Refining a minibinder against a Microcystis DUF433 protein

The starting design is an 87-residue helical minibinder that rests its third and fourth helices against a DUF433 domain-containing protein from Microcystis.

Target sequence: MDWETRITLNPDILVGKPIIKGTRIAVEFIIDLLAQGWSIDEILRNYPGITVEDIQACLSYASVMLKSEKVYAIPA

Starting binder: MNKEAFREFKEAFREYKEAVSRGDKEAEKRARKRMIRAAKRIFDPSDRPSRLRREHIENMINLLEGYAENDPERAIEAAEAIIERLQ

Binder helix 3 crosses a largely hydrophobic target patch formed by Ile25, Phe29, Leu33, Trp38 and Tyr47. Helix 4 runs along the target loop around Pro48. All structures and effects here are computed, not measured, with outcomes drawn from comparisons of predicted interfaces. Each variant is built on the baseline, the best design so far, and swaps always refer to the binder.

1. H56Y/N59L/N62W replaces His56, which touches the target's Phe29, Leu33 and Trp38; Asn59, which meets its Ile25, Phe29 and Tyr47; and Asn62, beside its Arg24. The variant ranks far worse, with no reliable placement on the target. The added bulk may crowd helix 3 away.

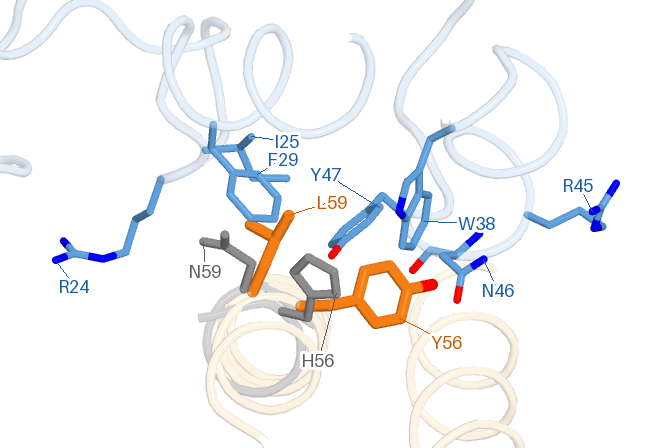
N59L and H56Y overlaid on the earlier pose near target Ile25, Phe29, Trp38 and Tyr47, with old side chains gray, new ones orange and target residues blue. Only one of the repeated predictions is pictured each time, with dashes for its possible hydrogen bonds; the text goes by what most predictions agree on, which may be fewer bonds.

2. L52V/A81Q shortens the leucine against target Gln36 and lengthens the alanine against target Asn46. The modelled interaction gets weaker, and the docking becomes uncertain. Lost reach at 52 or crowding at 81 could be responsible.

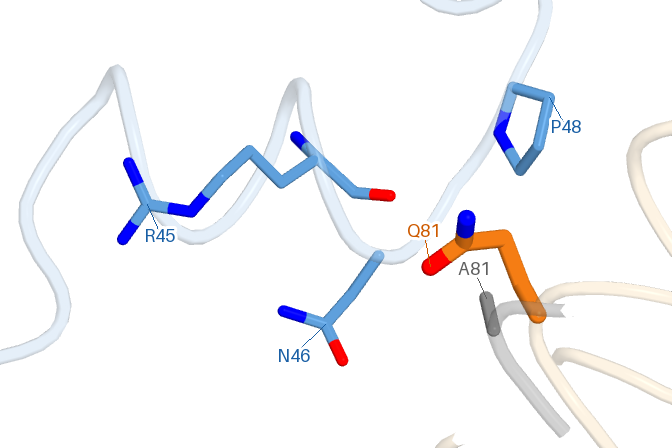
A81Q beside target Arg45, Asn46 and Pro48.

3. L63F/R85L changes Leu63, nestled against the target's Thr23, Ile25 and Tyr47, and Arg85, which lies on its Trp38. The pair is predicted to be very harmful, leaving no convincing complex. A rigid ring may not fit at 63, though losing the arginine could also matter.

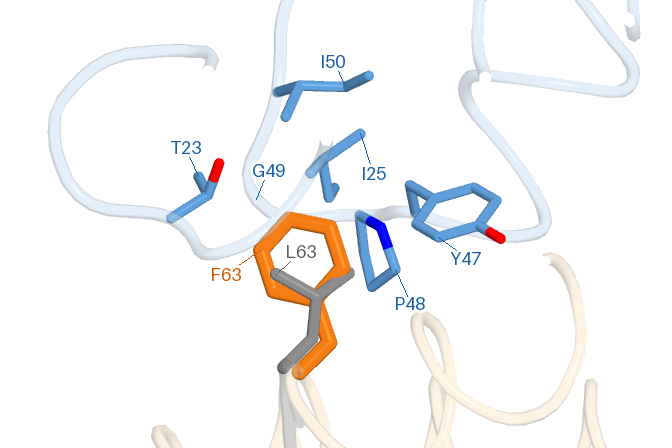
L63F among target Thr23, Ile25, Tyr47 and Pro48.

4. H56Y/N59W puts large aromatics where histidine and asparagine flank the target's Phe29. It underperforms badly in silico and finds no dependable binding mode. Two big rings a helical turn apart probably need more room than this surface offers.

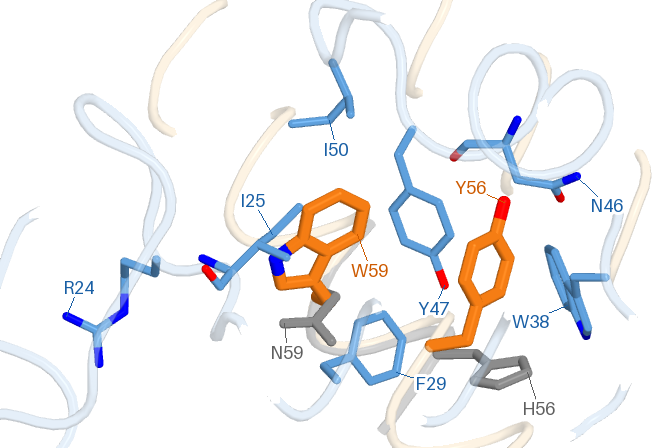
N59W and H56Y overlaid on the earlier pose near target Ile25, Phe29, Trp38 and Tyr47.

5. L52F/E55D/E77Y alters residues touching the target's Gln36, Phe29 and Pro48, respectively. Predicted binding is much weaker, and the binder's position is unresolved. The swaps cannot be separated, but aspartate offers Phe29 less carbon to rest against than glutamate does.

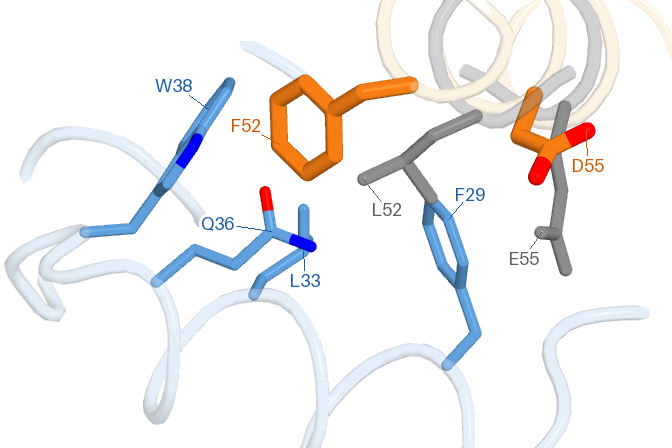
L52F and E55D near target Phe29, Leu33, Gln36 and Trp38.

6. N59V replaces only the polar amide lying against target Ile25, Phe29 and Tyr47. The modelled interaction gets much stronger, and this becomes the baseline. Valine keeps the same neighbours, likely suiting them because it is similar in size but buries no polar group. Binder His56 gains hydrogen bonds to target Gln36 and, through its backbone, Tyr47, while Asn62 and Leu63 slip off target Arg24 and Thr23.

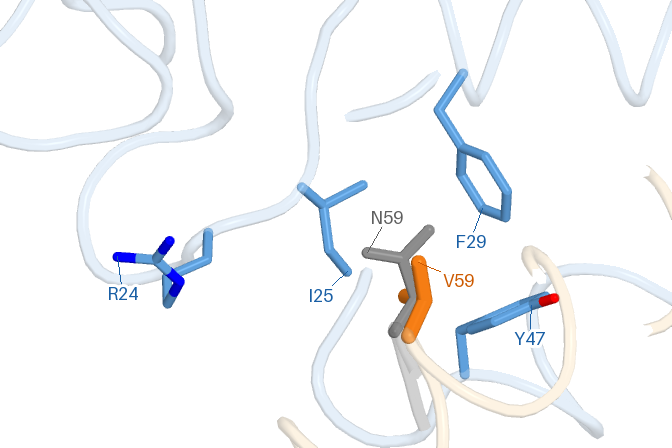
N59V with target Arg24, Ile25, Phe29 and Tyr47.

7. M60E/A78M/R85Y changes Met60, on the target's Asn46 and Tyr47; Ala78, on its Pro48; and Arg85, which touches its Trp38 and now hydrogen-bonds to Asn46. The variant ranks far worse and has no credible docking. Burying a charge at 60 is one plausible cost, and losing the Arg85 bond is another.

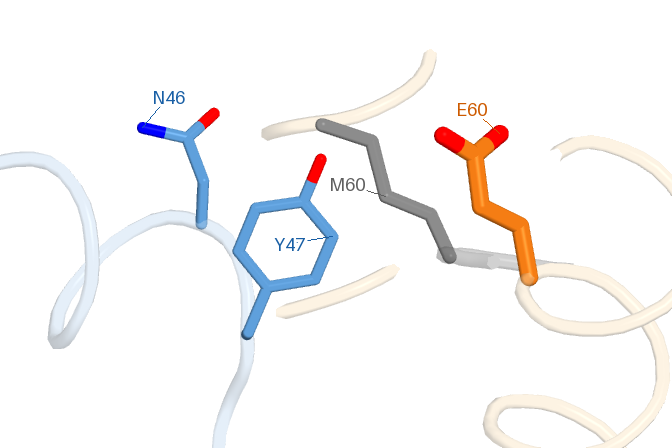
M60E overlaid on the earlier pose beside target Asn46 and Tyr47.

8. F43Y/H56V/L63N alters loop residue Phe43, which has no lasting target contact; His56, spanning target Phe29, Leu33, Gln36 and Trp38; and Leu63, on target Ile25 and Tyr47. This variant is predicted to bind more tightly, so all three swaps carry forward. Tyr43 stays off the interface. Val56 retains only the Trp38 contact and the backbone bond to Tyr47, while Asn63 touches Ile25 and hydrogen-bonds to the target backbone at Pro48. That new bond may help, but no swap can be credited alone.

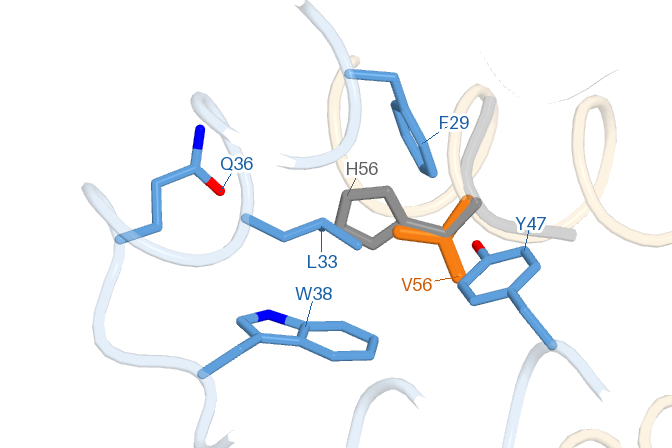
H56V facing target Phe29, Leu33, Gln36, Trp38 and Tyr47.

9. N70E adds a charge at a helix 3 position with no persistent target contact. It is predicted to be harmless but no help, and the baseline stays. Glu70 also stays clear of the target, which probably explains the tie, although binder Asn62 picks up a hydrogen bond to target Arg24.

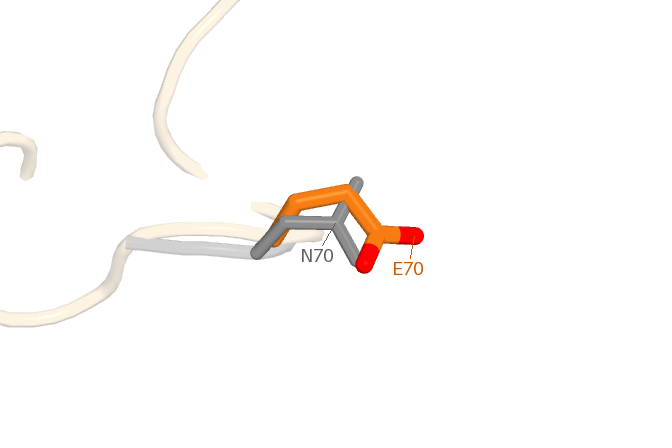
N70E, with no target residue near enough to draw.

10. V56Y enlarges the valine resting on target Trp38. The variant ranks worse. Tyrosine keeps the backbone bond to target Tyr47 and also reaches Phe29 and Leu33, so touching more of the target is no guarantee of improvement. The ring may fit awkwardly there.

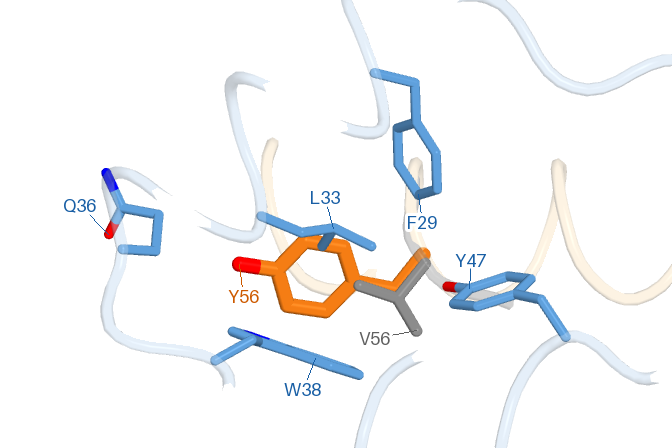
V56Y near target Phe29, Leu33, Trp38 and Tyr47.

11. V56W/M60L/A78M changes Val56, on target Trp38; Met60, on target Asn46 and Tyr47; and Ala78, which only grazes target Pro48. In silico it underperforms severely, without settling into a trustworthy pose. Tryptophan may worsen the fit problem suggested by tyrosine at 56, though the other swaps could contribute.

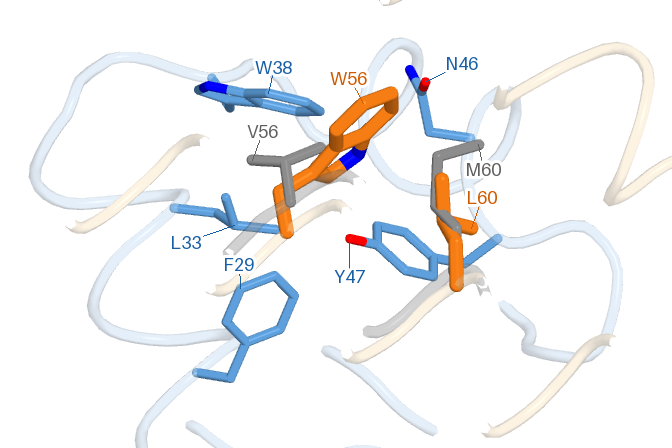
V56W and M60L near target Phe29, Trp38, Asn46 and Tyr47.

12. N63Y/R85S removes side chains that hydrogen-bond to the target's Pro48 backbone and to its Asn46. The modelled interaction weakens sharply, and no clear arrangement emerges. Tyrosine is probably too long to reproduce the first bond, and serine too short for the second.

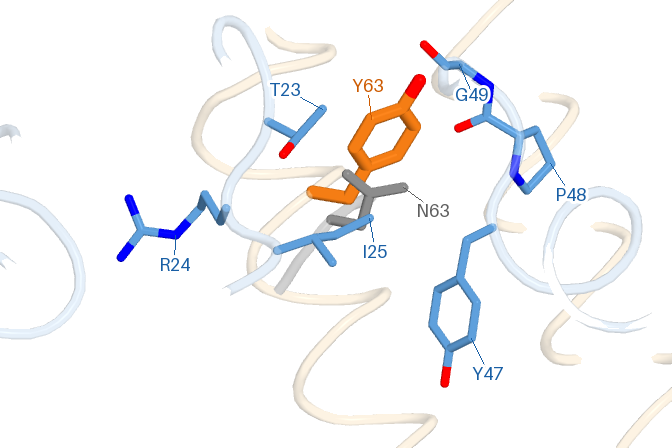
N63Y overlaid on the earlier pose among target Thr23, Ile25, Tyr47 and Pro48.

13. E55L/V56I/E77Q alters residues lying on the target's Phe29, Trp38 and Pro48, respectively. Together the swaps are predicted to be very harmful. Yet those contacts persist, Ile56 extends to target Phe29 and Leu33, and binder Glu65 gains a salt bridge to target Arg24. The contacts do not explain the drop.

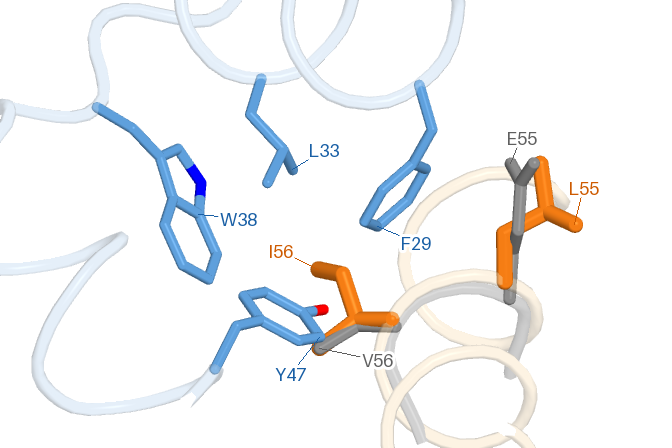
V56I and E55L beside target Phe29, Leu33, Trp38 and Tyr47.

14. E55M replaces just the glutamate against target Phe29. The variant is predicted to bind more weakly. Methionine still touches Phe29, but binder Ala81 loses contact with target Pro48. This hints at a small shift of the binder, though why glutamate is preferred remains unclear.

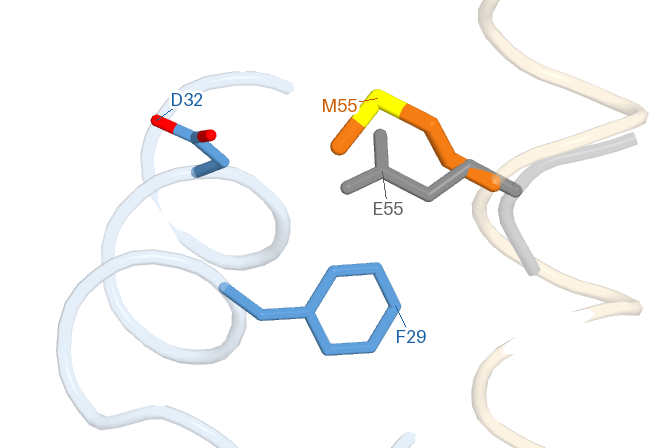
E55M near target Phe29 and Asp32.

15. N63Y/R74Q changes Asn63, bonded to the target backbone at Pro48, and Arg74, against target Gly49. It ranks far worse, with the docking in doubt. Every variant with a ring at 63 has fared this way, suggesting limited room, although each carries a second swap.

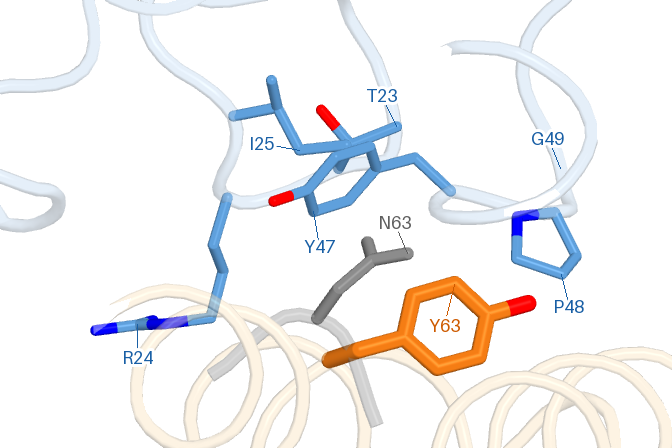
N63Y overlaid on the earlier pose near target Arg24, Ile25, Pro48 and Gly49.

16. E55Y/V59F introduces aromatics at Glu55, on target Phe29, and Val59, on target Phe29 and Tyr47. The modelled interaction gets far weaker and lacks a well-defined pose. Like the leucine and tryptophan tried earlier, phenylalanine may overfill position 59, but none of them is tested alone.

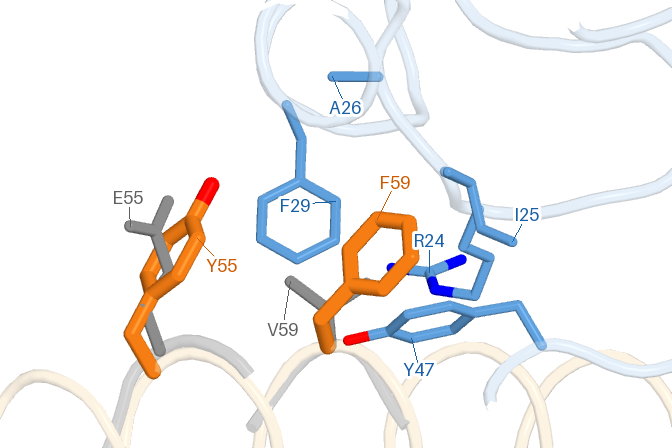
V59F and E55Y overlaid on the earlier pose near target Ile25, Phe29 and Tyr47.

17. I57L/R74K makes conservative swaps at Ile57, which has no stable target contact, and Arg74, on target Gly49. The variant outperforms the baseline in silico and replaces it. Leu57 remains off the interface, Lys74 still meets Gly49, and binder Asn62 gains a hydrogen bond to target Arg24. That bond also appears with N70E without benefit, so subtler repacking may be at work.

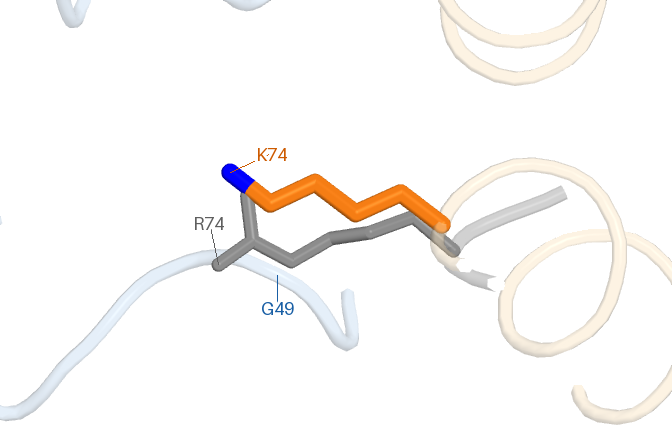
R74K beside target Gly49.

18. E55R/Y67F/E77K changes Glu55, on target Phe29 and close to the like-charged Asp32; Tyr67, which brushes the target loops around Thr23 and Pro48; and Glu77, on Pro48. Predicted binding is much weaker, and the binder cannot be placed with confidence. Any relief of repulsion from Asp32 is apparently outweighed, perhaps because two charge reversals disturb the binder's own helices.

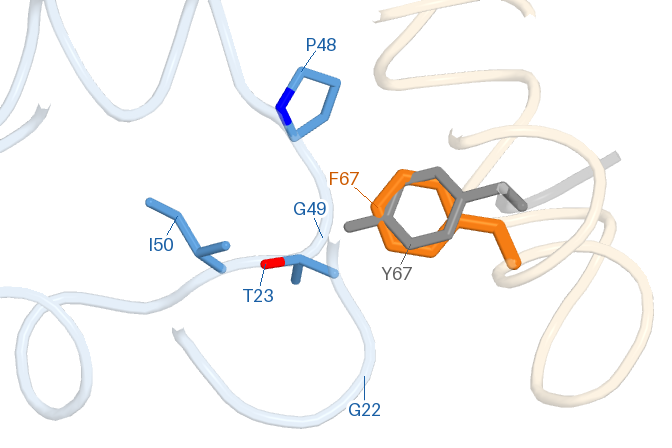
Y67F overlaid on the earlier pose near target Gly22, Thr23, Pro48, Gly49 and Ile50.

19. E65S/E77Y/A81T alters Glu65, in marginal contact with target Arg24; Glu77, on target Pro48; and Ala81, on target Asn46 and Pro48. The variant ranks far worse, with no secure docking. Larger side chains at 77 and 81 may push helix 4 off the target loop.

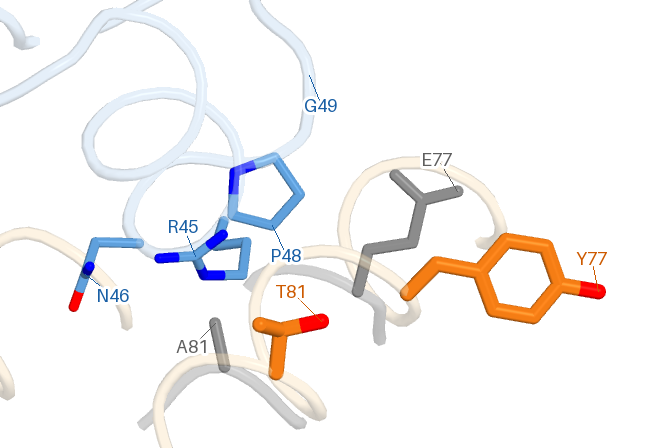
A81T and E77Y overlaid on the earlier pose near target Arg45, Asn46, Pro48 and Gly49.

The best design is variant 17, carrying F43Y/H56V/I57L/N59V/L63N/R74K. It ranks far better than the start and has a confidently predicted interface.

Final binder: MNKEAFREFKEAFREYKEAVSRGDKEAEKRARKRMIRAAKRIYDPSDRPSRLRREVLEVMINNLEGYAENDPEKAIEAAEAIIERLQ

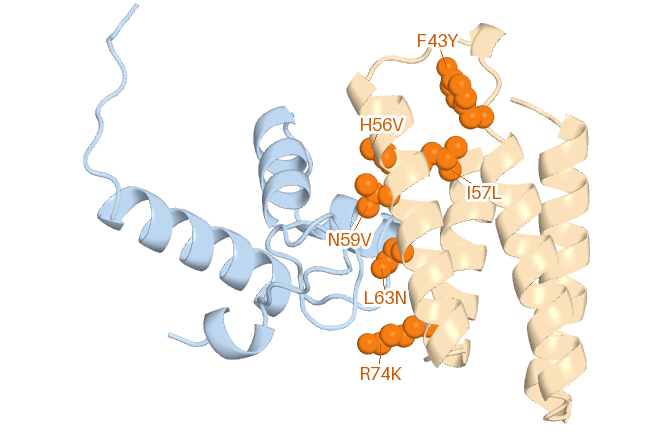
The final complex, with the target pale blue, the binder pale orange and side chains that differ from the start as orange spheres.

For this target, the predictions favor compact hydrophobic residues at the centre of helix 3. Valine at 59, against target Phe29 and Tyr47, has the clearest support, with Val56 on target Trp38 and Met60 on target Asn46 and Tyr47 alongside. Toward the target's Arg24 they favor polar partners: in the final model, binder Asn62 hydrogen-bonds to it, Asn63 now bonds to its backbone, and Glu69 forms a salt bridge with it.

At the edges, the favored design keeps Leu52 on target Gln36 and Glu55 on target Phe29, despite nearby Asp32. Helix 4 follows the target's Asn46 to Gly49 stretch with Lys74, Glu77, a small Ala81 and an Arg85 hydrogen bond to Asn46. The predictions argue against large rings at 56, 59 and 63, replacing Glu55, and adding bulk along helix 4, although most of these warnings rest on combined swaps.